# Designing an antibody Fv against PBS lyase

The target is PBS lyase from an unclassified Methanoculleus, possibly a single domain of it: MFIAALDHDEAPYRWGAAEALGRMRDERAVEPLIKRLHDDDWRVRLKAAWSLGQIGDPRALPHLRRLMKDRSEAVADMAGEAVRGIQTRMLRKRKED

The starting Fv, numbered sequentially along each chain: VH: QVQLQQPGAELVQPGTSVRLSCKASGYTFTKYDMHWVKQRPGQGLEWIGEIFLYDDDTNYNEKFKTKATLTVDKSSSTAYMQLSSLTSEDSAVYYCTRFNNFLMAFDYWGQGTLVTVSA VL: DIQMTQSPASLSASVGETVTITCRASGNIINFLAWYQQKQGKSPQLLVYNANNLADGVPSRFSGSESGTQYSLKINSLQPEDFGSYYCQHLFYTPFTFGSGTKLELK

Predicted starting complex, target first:
Amino acid sequence: MFIAALDHDEAPYRWGAAEALGRMRDERAVEPLIKRLHDDDWRVRLKAAWSLGQIGDPRALPHLRRLMKDRSEAVADMAGEAVRGIQTRMLRKRKED
Amino acid sequence: QVQLQQPGAELVQPGTSVRLSCKASGYTFTKYDMHWVKQRPGQGLEWIGEIFLYDDDTNYNEKFKTKATLTVDKSSSTAYMQLSSLTSEDSAVYYCTRFNNFLMAFDYWGQGTLVTVSA
Amino acid sequence: DIQMTQSPASLSASVGETVTITCRASGNIINFLAWYQQKQGKSPQLLVYNANNLADGVPSRFSGSESGTQYSLKINSLQPEDFGSYYCQHLFYTPFTFGSGTKLELK
């Protein structure tokens, strides 16, 4: 399971794990991925944001909004896309009900 | 019903400080972040900054970072903005407003406090 | 910082007319745009979020739309209660800047 790798000492393993969890849409990863939004490495923050958008859990919304002020423009942009993705998914679920 | 209660007016002297209050009711105060907006007559709306209710962190418009200080008292569901070193440029209506993270918009506003800085 | 260029600054119209107000963002805001109505002497009220979604309780005669970095608010069949000021605001990365406003007056 890739959740443990989110705490790996080397950043490439952390961002690789974050991406894998997003592709799997593993809802158990939401809180660990939220923690990675504060990672020292910008690529880890980027992949965590993308993955939270893919999982679509609204618990991420306030944390992604804060990430939109990130010093890295790429991270800030990805946080915005993730927020949009979560909103879209939630609106579609309401219409299907 | 969501309400953000602000005092109507404050008359203050140049060079002093004032602390504006915004009392929230009708919702869980700590689940929404609070923002502040300035409106001078004829000047429109300016975003001042935000305070995150999760951990009290703040983020300011660069224009206001030495002018405004945002704080909260969670026990009384009240947000505060202190304006320092007041000048005539600070005379305006100041709104508190609630940020809705799902909407990405300000969904409820206080009635505003008119601050008048007089010589 | 992203700037919002709003036009027109003022607009005169009659009850029953259709009007359109526009805002252009100086950068990509990926539809994180809100419209607010401010009646004389009152605080702003949310009309539209995410460029084209109506807030709860807003009449269907209001609609928002977007094309690239240009955003529009359309009010079909104006009613007496629609006169006032309108502001756009982007809510992408801070500062969350507003358009300069449009004053909609009864002709």

All structures and all effects of substitutions described here are computed predictions, not measurements.

## Around target R65 and M68

The first variant makes the substitution heavy-chain F99→Y in the starting design, our initial incumbent. F99 sits in CDR-H3 and lies against target R65. Predicted affinity is far lower. The variant cannot be placed reliably on the target, so its contacts are unknown. Tyrosine adds only a hydroxyl, which suggests that this spot may lack the room or a partner for a polar group.

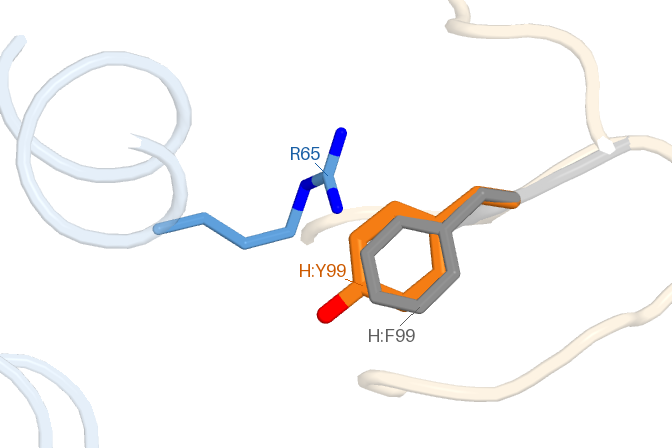
Heavy-chain F99→Y beside target R65, laid onto the incumbent's pose, with the old side chain gray, the new one orange and the target blue. Here and below, any dashes link polar atoms that lie close in one sampled model; the text follows the consensus of the predictions, so the two can differ.

Light-chain Y93→F removes a hydroxyl from a CDR-L3 residue that rests on target M68. This gives a much lower predicted affinity, and no dependable binding geometry emerges. Since the ring is retained, one reading is that the polar tip matters here and that a purely hydrophobic side chain suits the surroundings poorly.

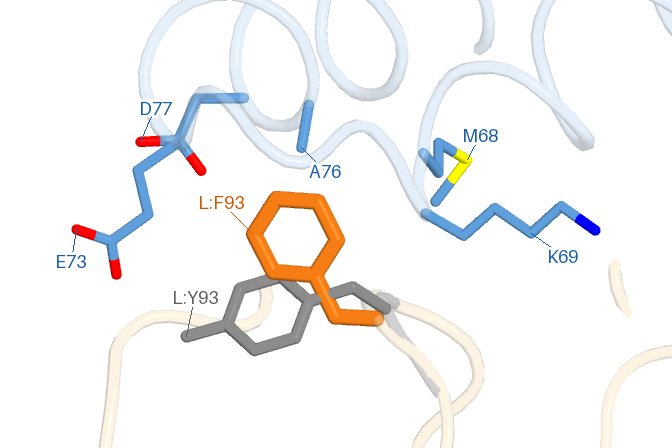
Light-chain Y93→F, laid onto the incumbent's pose, with target M68, K69, E73, A76 and D77.

In CDR-H1, heavy-chain D33→A replaces an aspartate that forms a salt bridge with target R65. Predicted affinity falls steeply. The arrangement of the complex becomes uncertain, but alanine cannot form a salt bridge in any arrangement, so the loss of a negative partner for the arginine is the likely cause.

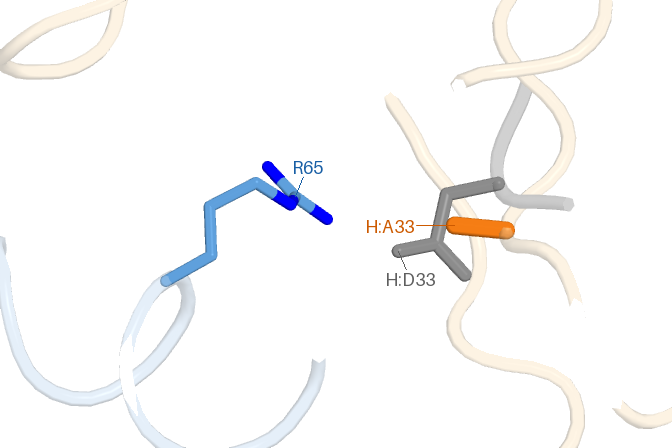
Heavy-chain D33→A beside target R65.

Heavy-chain F52→M changes a CDR-H2 residue whose ring lies against target R65 and R66. The variant is far below the incumbent in predicted affinity, and its placement is too doubtful to read contacts from. A flat, rigid ring offers a broad surface to an arginine side chain, which flexible methionine may be unable to reproduce.

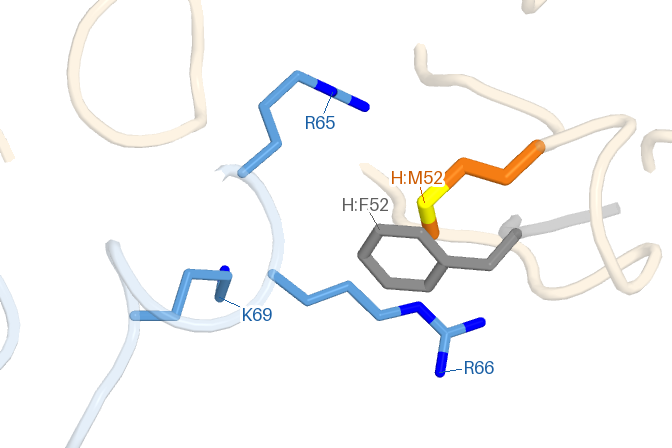
Heavy-chain F52→M with target R65, R66 and K69.

Light-chain F32→T acts on CDR-L1, where the phenylalanine touches target M68, G80, V83 and R84. The result is a large drop in predicted affinity, again without a trustworthy model of the complex. Glycine has no side chain, so target G80 probably leaves a shallow hollow that a ring can cover and a short, branched threonine cannot.

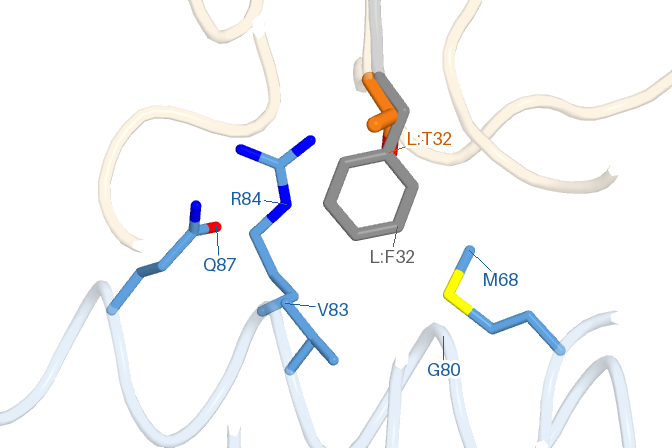
Light-chain F32→T, laid onto the incumbent's pose, with target M68, G80, V83, R84 and Q87.

Light-chain Y93→K exchanges the tyrosine on target M68 for a long, positively charged side chain. Predicted affinity is far higher, and this variant becomes the incumbent. The lysine gives up the M68 contact and forms salt bridges with target E73 and D77. The position apparently faces an acidic patch, where a complementary charge is worth more than ring packing. That would also fit the poor showing of phenylalanine, which offers those acids no polar group.

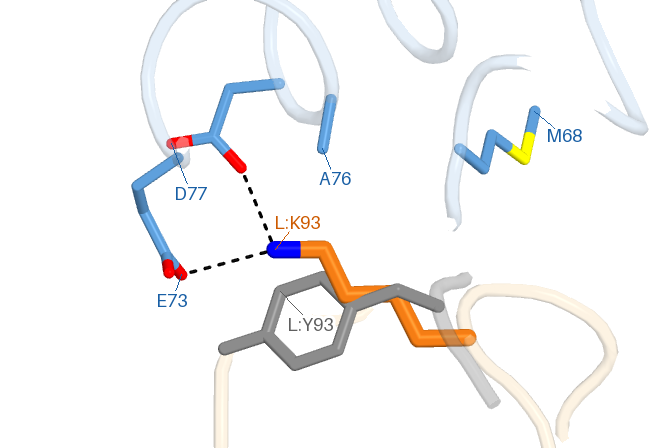
Light-chain Y93→K with target M68, E73, A76 and D77.

## The heavy-chain loops CDR-H3 and CDR-H2

With light-chain K93 carried forward, heavy-chain F102→G removes a side chain from CDR-H3. In the incumbent, F102 touches target L61, Q87, M90, L91 and R94, and its backbone hydrogen-bonds to Q87. The substitution lowers predicted affinity. Glycine keeps the backbone hydrogen bond but loses all the packing, while heavy-chain Y54 picks up a contact with target H63. Uncovering the hydrophobic patch probably accounts for the cost, and a more flexible loop may add to it.

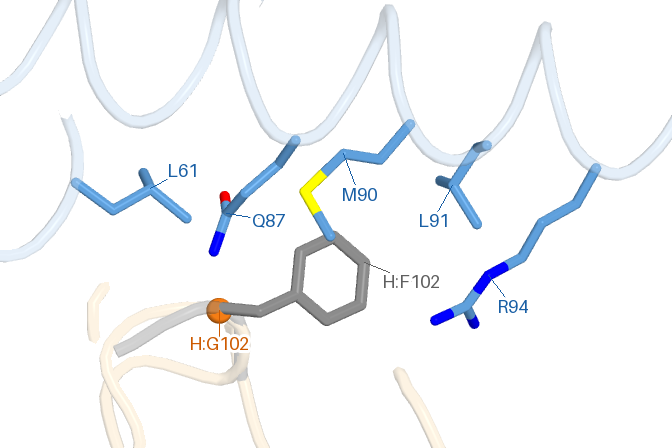
Heavy-chain F102→G with target L61, Q87, M90, L91 and R94.

Heavy-chain F52→W enlarges a ring that, in the present incumbent, rests on target R66. Predicted affinity comes out lower, even though tryptophan reaches both R65 and R66. The contacts alone do not explain this. The larger ring may fit less comfortably between the arginines, and touching more residues need not mean a better interface.

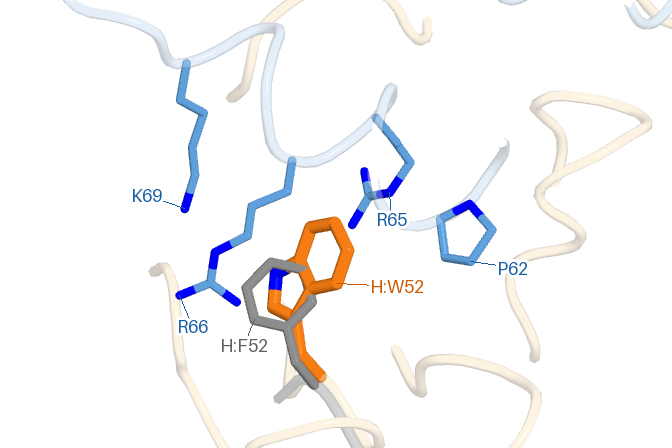
Heavy-chain F52→W with target P62, R65, R66 and K69.

Heavy-chain N101→L puts a hydrophobic residue of similar size in place of a CDR-H3 asparagine that touches target P62 and hydrogen-bonds to R65. The variant has lower predicted affinity than the incumbent. Leucine lies against target L61, P62 and R65 without the hydrogen bond, and light-chain F96 gains a contact with R65. Meanwhile heavy-chain D33 loses its salt bridge to R65, heavy-chain M104 loses contact with the same arginine, and heavy-chain F102 no longer packs against target Q87. Leucine seems to disturb the polar network around R65.

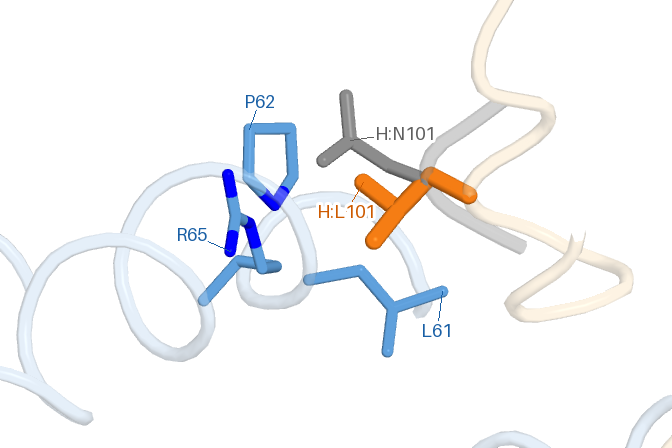
Heavy-chain N101→L with target L61, P62 and R65.

Heavy-chain F102→L substitutes an aliphatic side chain for the ring that covers target L61, Q87, M90, L91 and R94. Predicted affinity is essentially unchanged, and the incumbent keeps F102. Leucine still contacts L61, M90 and L91 and retains the backbone hydrogen bond to Q87. Elsewhere, heavy-chain D57 meets target R66, and light-chain N31 gains a backbone hydrogen bond to target R84. Taken with the glycine variant, this suggests that the position needs hydrophobic bulk but not necessarily a ring.

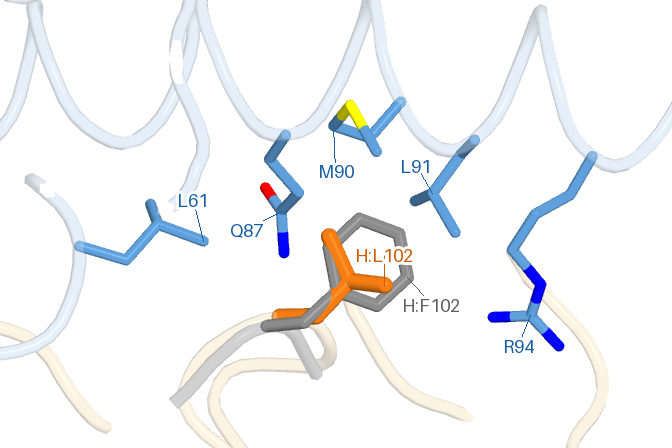
Heavy-chain F102→L with target L61, Q87, M90, L91 and R94.

## The target G80 patch and the flanks of the site

Light-chain F32→Q brings a polar amide to the position that covers target M68, G80, V83 and R84. Predicted affinity drops sharply. Glutamine hydrogen-bonds to target Q87 but keeps only R84 of the original contacts. Heavy-chain F102 loses its packing with target L61 and Q87, and heavy-chain M104 parts from target M68, while CDR-H2 gains contacts with target H63 and R66. The new interactions apparently cannot repay the loss of hydrophobic packing across both chains.

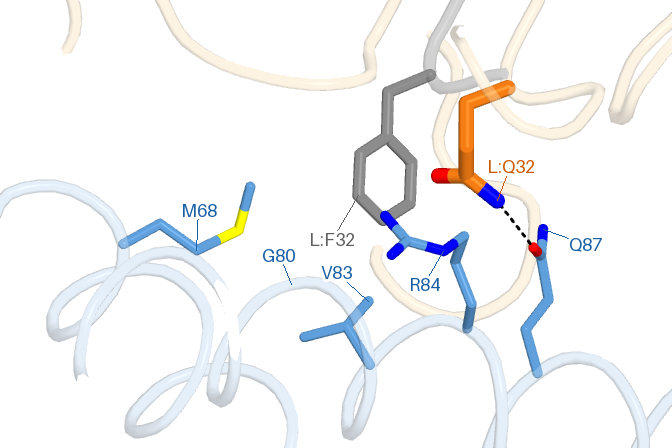
Light-chain F32→Q with target M68, G80, V83, R84 and Q87.

Heavy-chain Y54→E places an acid in CDR-H2, where the incumbent's tyrosine only grazes target R66. Predicted affinity is higher, so E54 joins light-chain K93 in a new incumbent. The glutamate forms a salt bridge with R66. As at light-chain position 93, the gain plausibly comes from trading a lightly engaged tyrosine for a charge opposite to that of the nearby target surface.

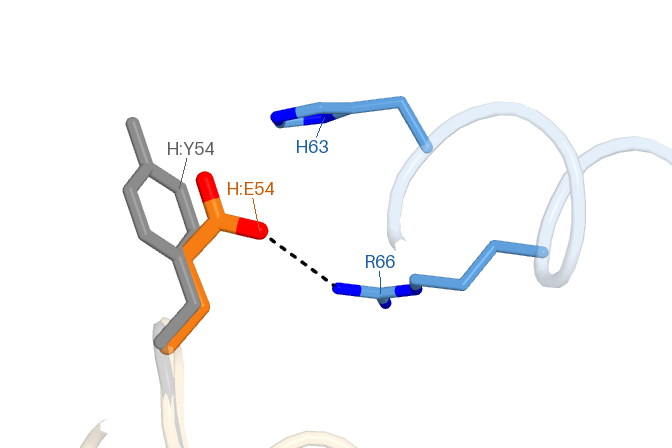
Heavy-chain Y54→E with target H63 and R66.

Light-chain F32→W presents a larger aromatic to the phenylalanine's partners, target M68, G80, V83 and R84. A much lower predicted affinity follows. Tryptophan keeps M68, V83 and R84 and hydrogen-bonds to target Q87, and light-chain Y49 gains a hydrogen bond to target R94. However, neither the new residue nor light-chain I30 now packs against G80, and heavy-chain M104 loses M68 and V83. The extra bulk probably pushes its neighbours off the surface. With threonine and glutamine also disfavored, the patch appears closely matched to phenylalanine.

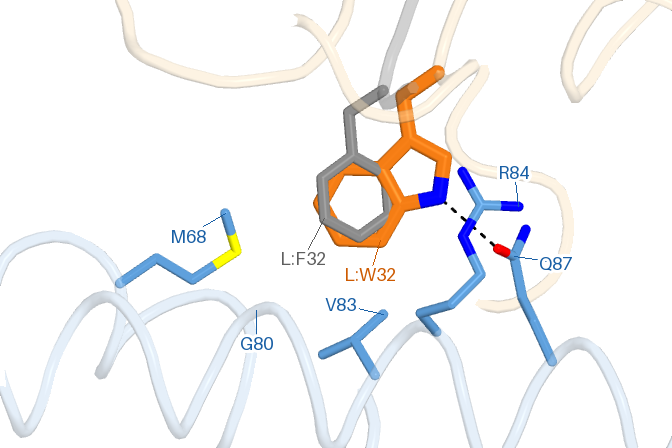
Light-chain F32→W with target M68, G80, V83, R84 and Q87.

Light-chain Y49→D introduces an acid at a framework position where tyrosine makes only glancing contact with target L91. Here predicted affinity is lower. The aspartate makes no lasting contact with the target and may be too short to reach target R94. A new charge presumably helps only when it can meet a partner, and the tyrosine may also have been supporting nearby loops.

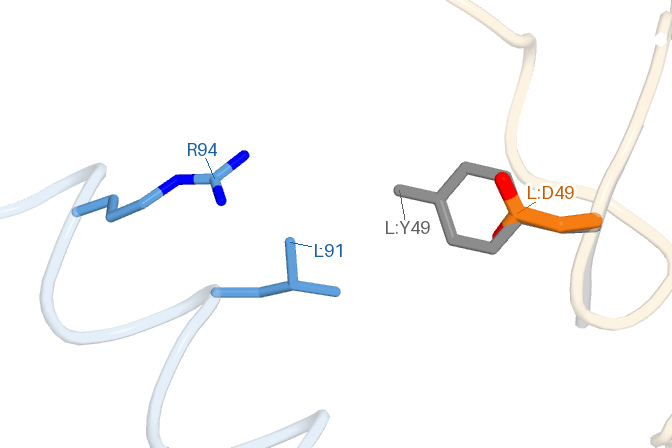
Light-chain Y49→D with target L91 and R94.

Heavy-chain N101→W places a large ring in CDR-H3, where the asparagine of the current incumbent touches target L61 and P62. Predicted affinity goes down. Tryptophan touches the same residues, so the contacts give no clear reason. Since leucine also fares worse than asparagine, a small polar side chain seems to suit this position better than a hydrophobic one.

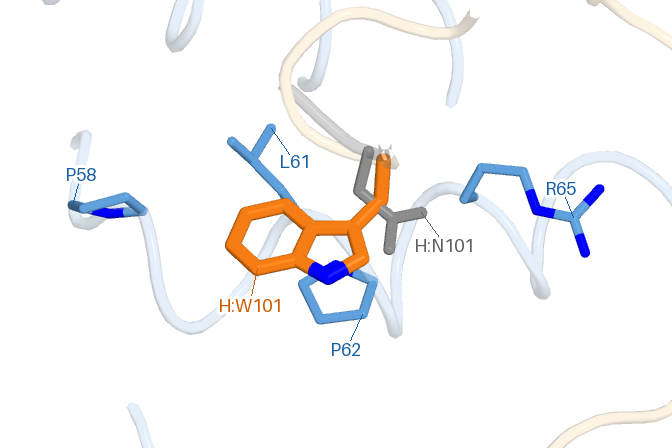
Heavy-chain N101→W with target P58, L61, P62 and R65.

Heavy-chain F52→L replaces the ring lying on target R66 with a branched aliphatic side chain. This leaves predicted affinity far lower. Leucine still touches R66, so no missing contact accounts for the drop. Methionine and leucine each cost a great deal and tryptophan less, although against different incumbents. The pattern points to a need for a flat aromatic face, preferably of phenylalanine's size.

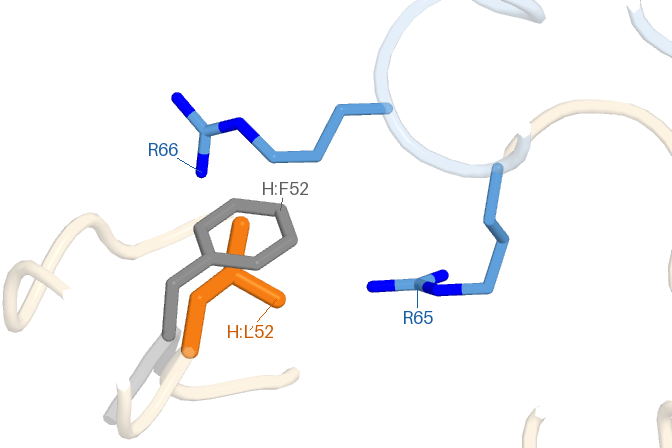
Heavy-chain F52→L with target R65 and R66.

## The interface as a whole

The best design carries light-chain Y93→K + heavy-chain Y54→E, and its predicted affinity is far higher than that of the starting design. Its interface is modelled with confidence.

Its sequence is: VH: QVQLQQPGAELVQPGTSVRLSCKASGYTFTKYDMHWVKQRPGQGLEWIGEIFLEDDDTNYNEKFKTKATLTVDKSSSTAYMQLSSLTSEDSAVYYCTRFNNFLMAFDYWGQGTLVTVSA VL: DIQMTQSPASLSASVGETVTITCRASGNIINFLAWYQQKQGKSPQLLVYNANNLADGVPSRFSGSESGTQYSLKINSLQPEDFGSYYCQHLFKTPFTFGSGTKLELK

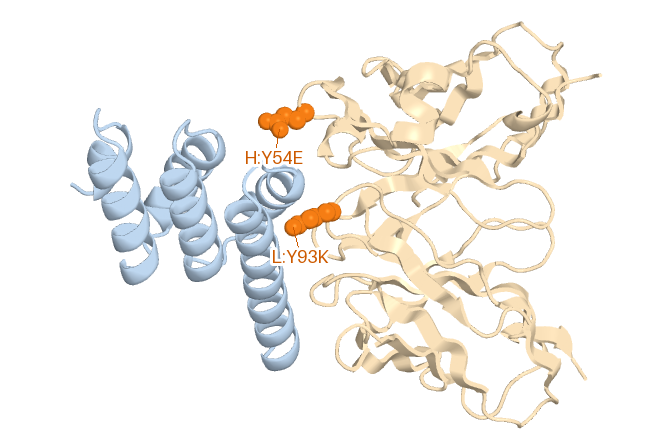
The final complex, with the target pale blue, the binder pale orange, and light-chain K93 and heavy-chain E54 as orange spheres.

The predictions favor a binder that matches the charges on this helical surface. Target R65 pairs with heavy-chain D33 and E50, and target R66 with heavy-chain E54, D55 and D57. The target's acidic patch calls for a positive residue at light-chain position 93, whose lysine retains the salt bridge to target D77 in the final model.

They also favor closely fitted rings: phenylalanine at heavy-chain positions 52 and 99 against the arginines, and at light-chain position 32 over target M68, G80, V83 and R84. Heavy-chain M104 shares that hydrophobic patch, though no variant tests it. Heavy-chain position 102 accepts either phenylalanine or leucine against target L61, M90 and L91, while heavy-chain position 101 does best with its small, polar asparagine.

The changes to avoid, by these predictions, are removing the acid at heavy-chain position 33, altering the size or polarity of the fitted rings, stripping the side chain from heavy-chain position 102, and adding a charge with no partner in reach. An extra hydrogen bond is a poor trade when it comes at the expense of the packing around target M68.